Q: The target is the bacterial carbapenem biosynthesis protein CpmH.

Target sequence: MREFLAISTLLFAGFTFAGQTDFYLTELQHKFVENSELCLDEHKWPQLSSSQSEPWMISRLNALATVGLITATIKPEGVEYTLTEKGRDAWQAREDFCYGALRISKVTAIEFQENGINTVYFYYGVTDMPDWARDKSIRYAYSEVDTVIRGMNKEVIQVDVRENPDGTLELLNYPTPASIDSENE

Starting minibinder: QYVHVNEKNIVKVLVLYLMTLRTKRFLRAAKKNAVPGSADDQAEIEGNRATIADLRAQVAEAQQ

Computed backbone of the complex, before any changes:
Amino acid sequence: MREFLAISTLLFAGFTFAGQTDFYLTELQHKFVENSELCLDEHKWPQLSSSQSEPWMISRLNALATVGLITATIKPEGVEYTLTEKGRDAWQAREDFCYGALRISKVTAIEFQENGINTVYFYYGVTDMPDWARDKSIRYAYSEVDTVIRGMNKEVIQVDVRENPDGTLELLNYPTPASIDSENE
Amino acid sequence: QYVHVNEKNIVKVLVLYLMTLRTKRFLRAAKKNAVPGSADDQAEIEGNRATIADLRAQVAEAQQ
């Protein structure tokens, strides 16, 4: 009973700062819009695997093949992986496989610190996610994709900011999961 | 603690920390089970560490 009352009280108090949250959402969103893209960091093709290749690397190559972005050809020296037509269409604009654009979905709280510093708490979302990135094979082999998807509108992110005297916003640290330090134990 | 923020890196650094959090949660769950890691658990840990190392390299490259 008290937890539900406390949650309701916090949400209502958050609405009393609606104009302030709009300012921080807008200014923080600008930071993401310019550098929002999520990519697998797969810049080089063809790739070759052998018995010396790390299991996680082979798992990733197999996942990309499963979703039709690359194809495997058996060679005497190992397995050669090359882009398919679908793979080149997805890859060539960035020379990478990119799986969406990260953005702020909602500012959930703003906490005053000292000296004009505020901690902003927010959820993120991802737009423009291709179907192949949602496939179980990709999410399993590229666990960062699975992690990003699972955290959308769920993992609370925090960042410390200062409004400069000229009205601009300065980031004082990188956006990070609010729970990251509590997980050290 | 406050640091200089390269805004071109904020998404990559966020993904790096999300992966760090995932790995911490996985390791905590493995310790709670009090069973030495299976081959599947070892593969998960190695894959997550490789992803974290790769993200760190991407961030370092982008900061230049």
């Amino acid at each position: 009973m008290r937890e539900f009352l406390a949650i309701s009280t916090l949400l209502f108090a958050g609405f009393t700062f609606a104009g302030q949250t709009d300012f921080y959402l807008t200014e923080l969103q600008h930071k993401f819009v310019e550098n929002s893209e999520l990519c697998l960091d797969e810049h080089k093709w063809p790739q070759l695997s052998s018995s010396q290749s790390e299991p996680w690397m082979i798992s990733r190559l197999n996942a990309l093949a499963t979703v039709g972005l690359i194809t495997a050809t058996i060679k005497p020296e190992g397995v050669e992986y090359t882009l398919t037509e679908k793979g080149r269409d997805a890859w060539q604009a960035r020379e990478d496989f990119c799986y969406g654009a990260l953005r702020i979905s909602k500012v959930t709280a703003i906490e005053f610190q000292e000296n004009g510093i505020n901690t902003v708490y927010f959820y993120y979302g991802v737009t423009d996610m291709p179907d192949w990135a949602r496939d179980k094979s990709i999410r399993y082999a590229y666990s960062e994709v699975d992690t990003v998807i699972r955290g959308m509108n769920k993992e609370v992110i925090q960042v410390d900011v200062r409004e400069n005297p000229d009205g601009t916003l300065e980031l004082l640290n990188y956006p990070t999961p609010a729970s990251i330090d509590s997980e050290n134990e | 603690q406050y640091v200089h923020v390269n805004e071109k890196n904020i998404v990559k650094v966020l993904v790096l920390y999300l992966m760090t959090l995932r790995t911490k949660r996985f390791l905590r769950a493995a310790k709670k089970n009090a069973v030495p890691g299976s081959a599947d658990d070892q593969a998960e840990i190695e894959g997550n560490r490789a992803t974290i190392a790769d993200l760190r390299a991407q961030v370092a490259e982008a900061q230049q």

A: Every structure and binding outcome discussed here is computed rather than measured.

Q: What does V13I do to the binder?

A: Predicted binding is unchanged. Valine and isoleucine both rest against the target's Tyr174, and the extra methyl group finds no new partner. The starting design remains the current lead.

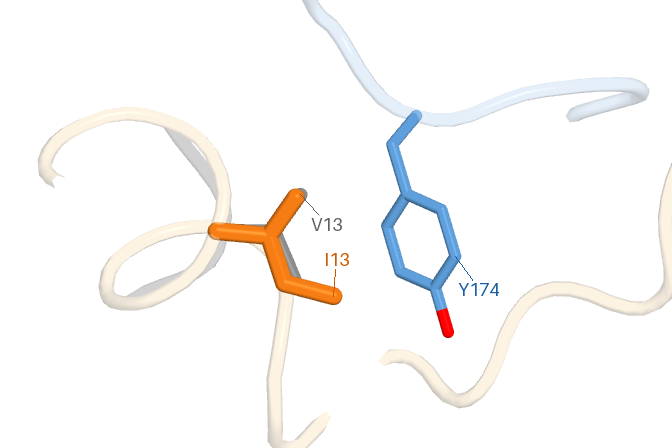
V13I beside target Tyr174, with the old side chain in gray, the new one in orange and target residues in blue. These views use one predicted model apiece and draw its polar contacts as dashes; the text goes by what most predictions agree on, which may be fewer bonds.

Q: What about T20R?

A: It is predicted to be tolerated, with no gain. The binder's Thr20, in the first helix, sits against target Ile180, which arginine only grazes. Nearby, binder Leu21 picks up Ile180 while Tyr17 lets go of it, so the shifts may offset one another. The change is not kept.

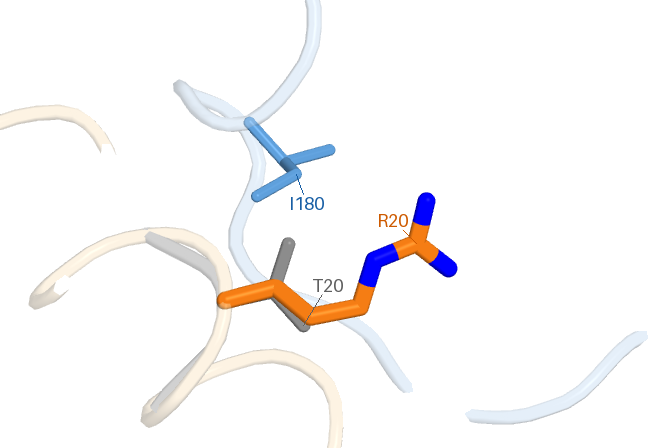
T20R with the target's Ile180.

Q: How does L18M+L21R+R22Q fare?

A: This mutant leaves predicted binding about the same, so the current lead stands. Binder Met18 keeps target Tyr124 and Pro177 and trades Glu155 for Thr147 and Val148. The new Arg21 forms a salt bridge with target Glu155 and a hydrogen bond to the Ser179 backbone. Gln22 gives up arginine's salt bridge to target Asp146 and hydrogen bond to Thr147, but also removes a positive charge near Arg150. These gains and losses may cancel.

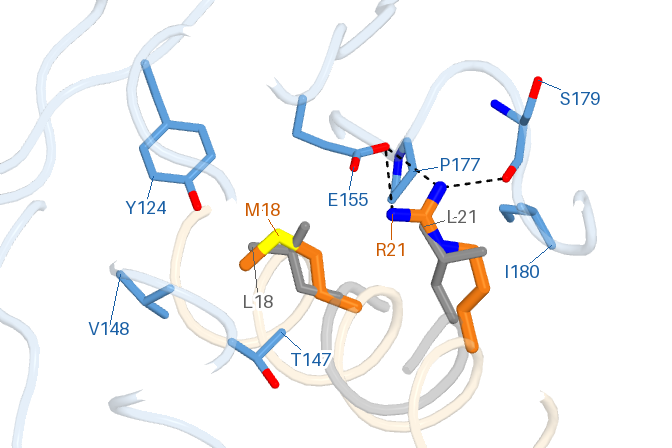
L18M+L21R among target residues including Tyr124, Thr147, Val148, Glu155, Pro177 and Ser179.

Q: And N9K?

A: The calculation is indifferent to it, and it is set aside. Either side chain only skims target Tyr174, so the added charge appears to have little to act on.

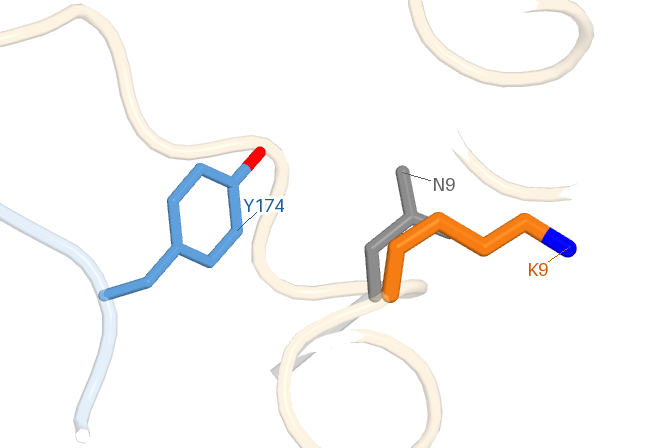
N9K near the target's Tyr174.

Q: What happens with V3Y+V11T+V13L?

A: The combination is computed to be neutral and is not adopted. In the binder's opening loop, Tyr3 retains the backbone hydrogen bond to target Leu172, though it loses valine's contacts with Asn173 and Tyr174. Binder Thr11 leaves target Phe32, stays against Ser36, Leu38 and Leu102, and adds a hydrogen bond to the Asn35 backbone. Threonine resembles valine in shape, which may help it fit. Leu13 meets target Tyr174 as valine does.

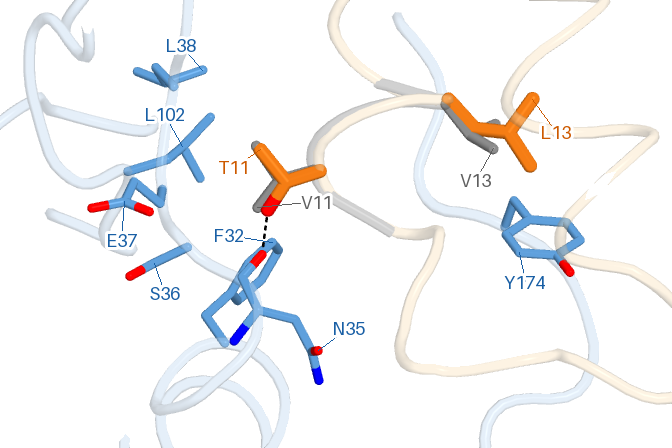
V11T+V13L with target residues including Phe32, Asn35, Leu38, Leu102 and Tyr174.

Q: What is the prediction for N6Y?

A: Predicted binding is unchanged, as is the current lead. This loop position holds target Tyr174 through a backbone hydrogen bond, which survives the swap. That may be why the side chain matters little.

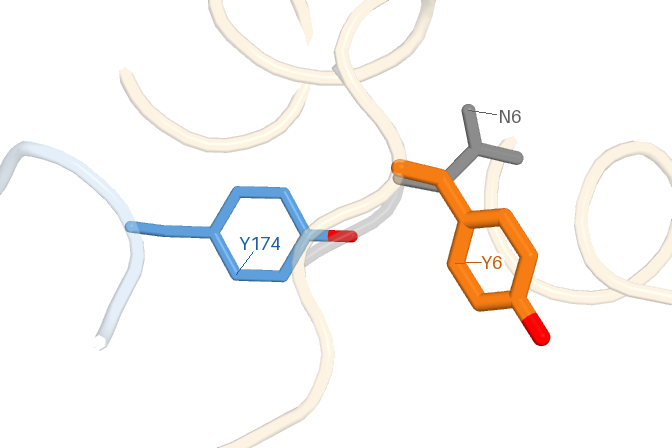
N6Y alongside the target's Tyr174.

Q: And H4F, in the same loop?

A: It is predicted to be tolerated but is not carried forward. Histidine makes only glancing contact with target Tyr174, and the more hydrophobic phenylalanine does no more.

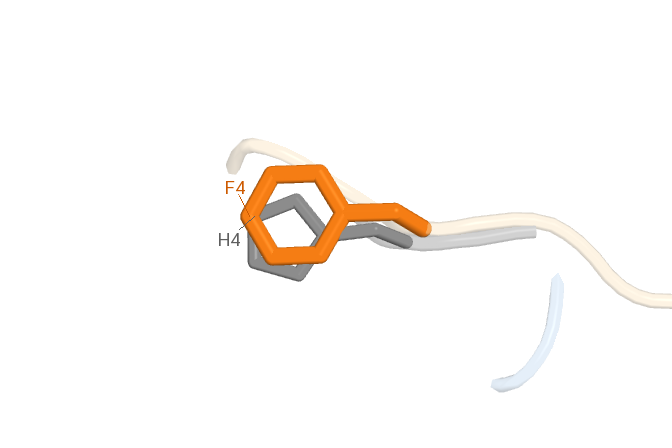
H4F, with no target residue near enough to be drawn.

Q: What does R22K do?

A: Predicted binding is greatly improved, and this mutant becomes the current lead. Binder Arg22 forms a salt bridge with target Asp146 and a hydrogen bond with Thr147, but lies near the positive Arg150. Lysine keeps the Thr147 bond and drops both the salt bridge and the close approach to Arg150. In the second helix, binder Gln63 also settles against target Tyr174 and gains a backbone hydrogen bond to it.

Relief of repulsion could contribute, but the earlier mutant containing Gln22 also avoids Arg150 without a net gain. The local contacts do not fully explain so large an effect.

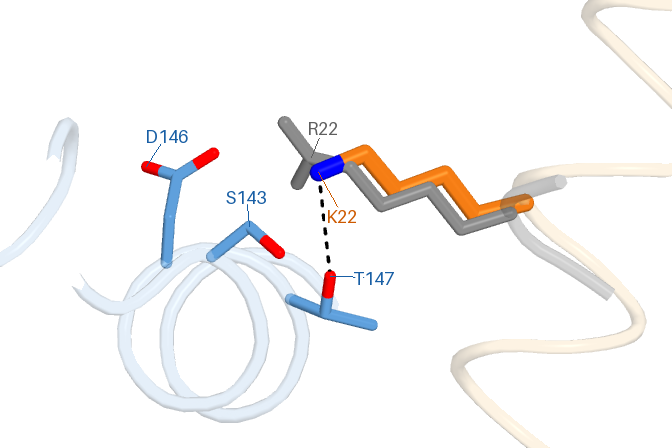
R22K with the target's Ser143, Asp146 and Thr147.

Q: On that background, how does K8I+V11M+V15R do?

A: It is neither favored nor disfavored by the calculation, so the current lead stays. Binder Ile8 makes a backbone hydrogen bond to target Asn35, where lysine simply leans on it. Met11 keeps target Phe32, Ser36 and Leu102, exchanging Leu38 for Asn35. Arg15 replaces valine's hydrophobic contact with target Val148 by a salt bridge to Glu144, apparently with no net benefit in this combination.

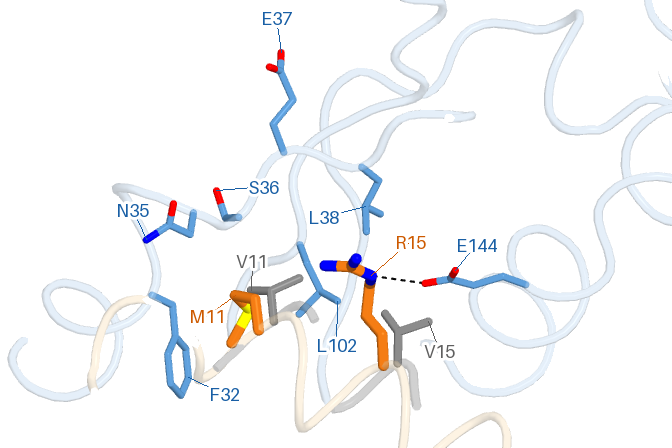
V11M+V15R with target residues including Phe32, Asn35, Leu38, Leu102 and Glu144.

Q: What about Q1H+E7A+K8T?

A: This mutant is predicted to destabilize the complex and is dropped. Binder Glu7, at the start of the first helix, has a salt bridge to target Lys31 and a backbone hydrogen bond to Asn35, and alanine has neither. Position 1 stays peripheral, while Thr8 still touches target Asn35. The lost salt bridge is a plausible cause, although E7A is not tested alone and binder Gln63 also loses its backbone bond to target Tyr174.

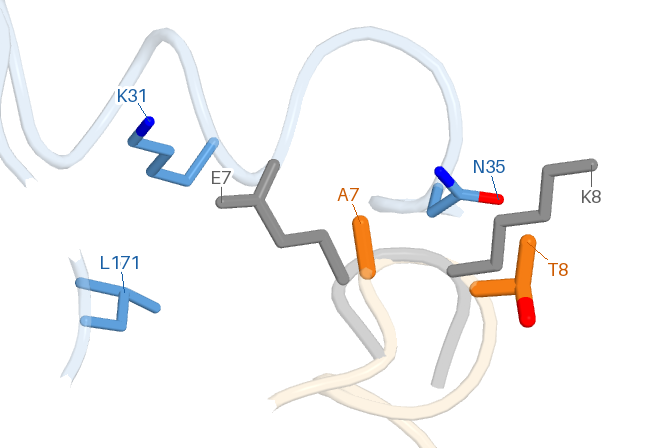
E7A+K8T near the target's Lys31, Asn35 and Leu171.

Q: How does H4P+V13I+K22R come out?

A: It is computed to be strongly unfavorable, and the current lead holds. Binder Pro4, like histidine, hardly reaches target Tyr174, and Ile13 keeps its contact there. Arg22 regains target Asp146 along with the proximity to Arg150. Meanwhile, backbone hydrogen bonds disappear between binder Val3 and target Leu172, and between binder Gln63 and target Tyr174. Undoing R22K probably costs something, and proline's rigid backbone may distort the loop, but their shares cannot be separated.

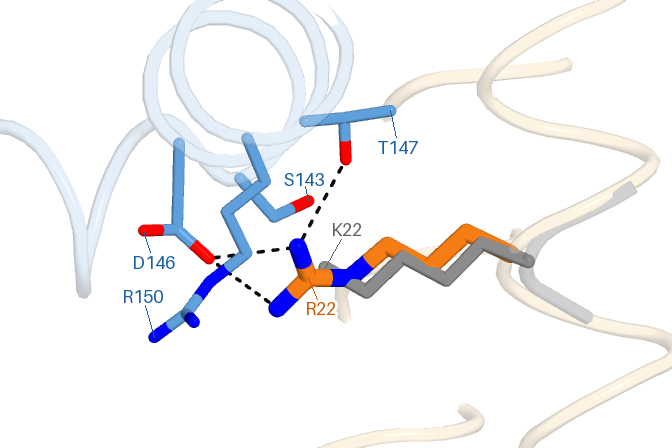
K22R with the target's Ser143, Asp146, Thr147 and Arg150.

Q: And V11Q by itself?

A: Predicted binding is sharply reduced, so valine stays. Binder Val11 nestles among target Phe32, Ser36, Leu38 and Leu102. Glutamine reaches Asn35 and hydrogen-bonds to the Glu37 backbone, but loses Phe32 and Leu102. Binder Ile10 and Gln63 also come away from target Tyr174.

The tolerated mutants with threonine or methionine here both keep target Leu102, even though threonine loses Phe32. This suggests that a long polar side chain suits the largely hydrophobic patch poorly, and that contact with Leu102 matters.

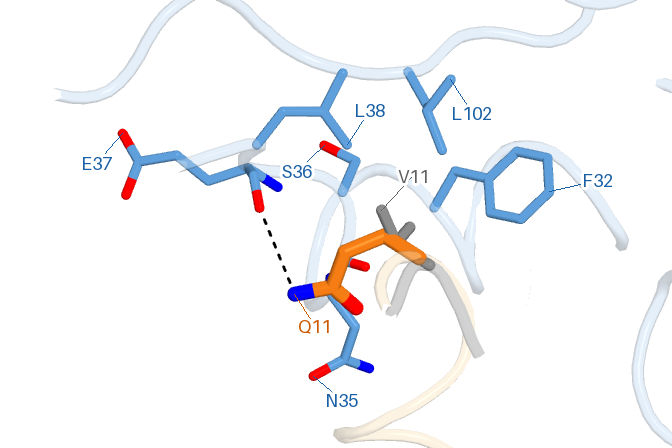
V11Q among the target's Phe32, Asn35, Ser36, Glu37, Leu38 and Leu102.

Q: What does Y2F do?

A: It is computed to be neutral and is not retained. Both rings lie against target Ile117, Asp160 and Leu172, so the tyrosine hydroxyl seems dispensable.

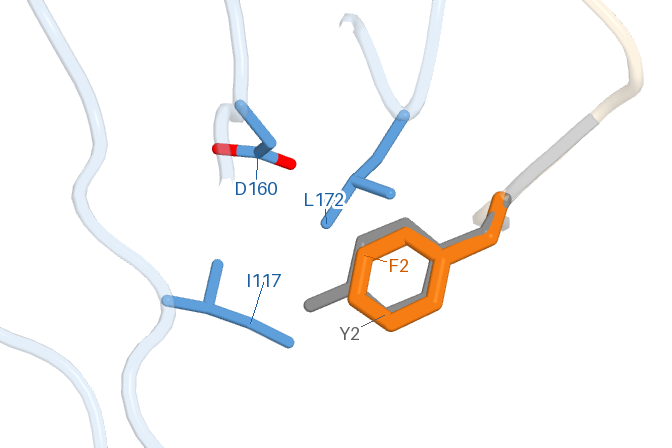
Y2F with the target's Ile117, Asp160 and Leu172.

Q: What about Y17R+K22R+Q63K?

A: This mutant is predicted to be advantageous and becomes the current lead. Binder Arg17 preserves tyrosine's contacts with target Thr176, Pro177 and Ile180, and adds a hydrogen bond to the Tyr174 backbone. Arginine's long stem and hydrogen-bonding tip plausibly suit that dual role. Lys63 holds target Tyr174 much as glutamine does, and Arg22 again bridges to target Asp146 while sitting near Arg150.

No single change can take the credit. Arginine at position 22 is evidently compatible with a better prediction, perhaps because the backbone bond from position 63 to target Tyr174 persists this time.

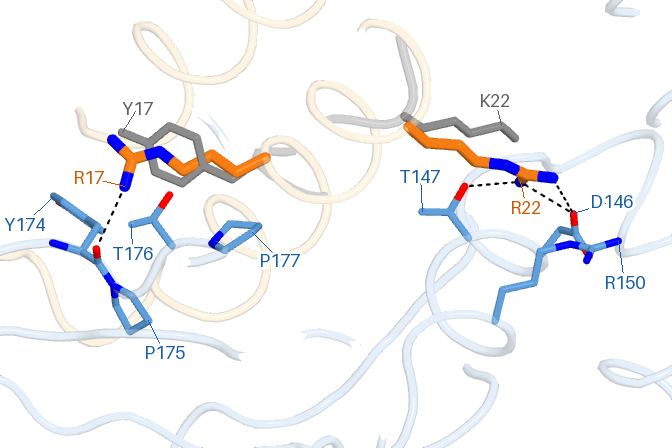
Y17R+K22R with target residues including Asp146, Thr147, Arg150, Tyr174, Thr176 and Pro177.

Q: From there, how does R17Y+T20I+I52L fare?

A: Predicted binding is essentially unchanged, so the current lead is kept. Binder Tyr17 touches target Thr176 and Pro177 but lacks arginine's Tyr174 hydrogen bond and Ile180 contact. Ile20 meets target Ile180 as threonine does, and position 52 remains at the fringe of target Glu185. Either Arg17 is not essential or the accompanying changes compensate.

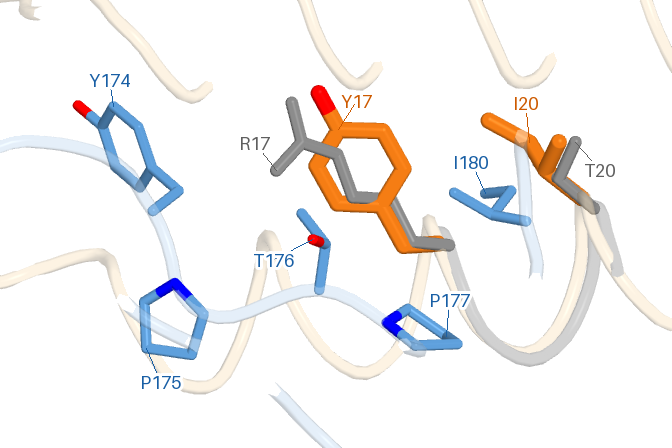
R17Y+T20I beside the target's Tyr174, Pro175, Thr176, Pro177 and Ile180.

Q: And L14F+R25K+K63T?

A: It is heavily disfavored by the calculation and is discarded. Binder Phe14 keeps leucine's contacts with target Leu102 and Ile157, and swaps Thr176 for Tyr124 and Pro175. Lys25, despite retaining the charge, loses arginine's salt bridges to target Glu155 and Glu183 and its hydrogen bond to Ser179. Thr63 releases target Tyr174 and finds no lasting partner.

The lost polar contacts are likely contributors. The bulkier ring may also shift the helix, since binder Ile10 and Val11 lose target Lys31 and Phe32, respectively. None of these changes is tested separately.

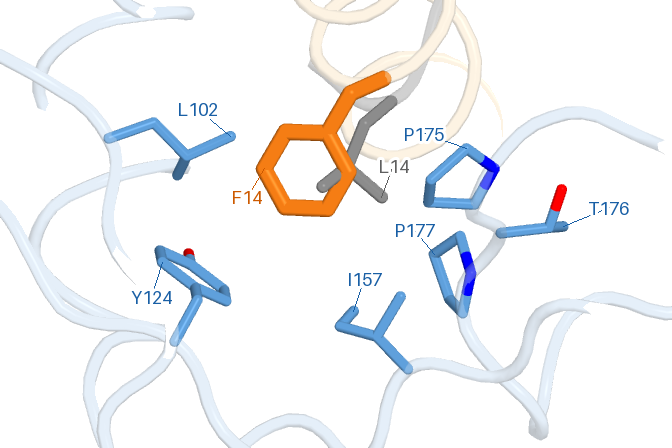
L14F among the target's Leu102, Tyr124, Ile157, Pro175, Thr176 and Pro177.

Q: Which design is best overall?

A: It is the current lead, which differs from the start by Y17R+Q63K, since position 22 has returned to arginine. Its predicted binding is greatly improved over the starting design, and its interface is modelled with confidence.

Final sequence: QYVHVNEKNIVKVLVLRLMTLRTKRFLRAAKKNAVPGSADDQAEIEGNRATIADLRAQVAEAKQ

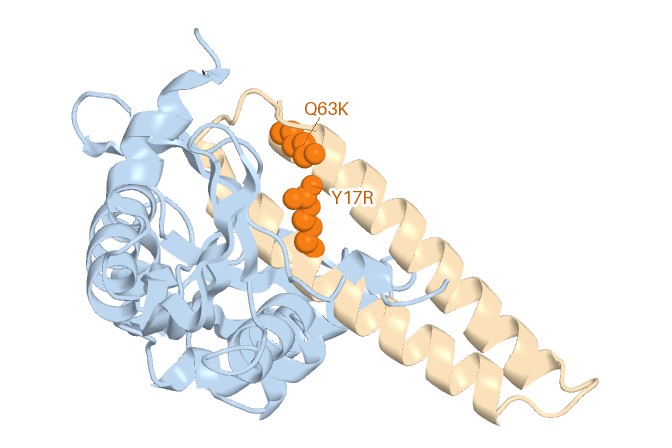
The whole final complex, with the target in pale blue, the binder in pale orange and the Y17R+Q63K side chains as orange spheres.

Q: What does this target want from a binder?

A: The predictions favor a hydrophobic face on the first helix, with binder Ile10, Val11, Leu14 and Leu18 covering target Phe32, Leu38, Leu102, Tyr124 and Ile157. In the opening loop, either tyrosine or phenylalanine serves at position 2, while positions 3 and 6 make backbone hydrogen bonds to target Leu172 and Tyr174.

Around that core, they favor complementary charges: binder Glu7 opposite target Lys31, and binder Arg25 opposite target Glu155 and Glu183. The better designs also have a long polar residue, glutamine or lysine, at binder position 63 against target Tyr174. Position 17 accepts arginine or tyrosine, and the choice of lysine or arginine at 22 appears to depend on the rest of the binder.

The clearest thing to avoid is glutamine at binder position 11. The predictions also disfavor combinations that remove Glu7, put proline in the opening loop, or enlarge Leu14 while shortening residues 25 and 63, though the blame within each combination remains uncertain.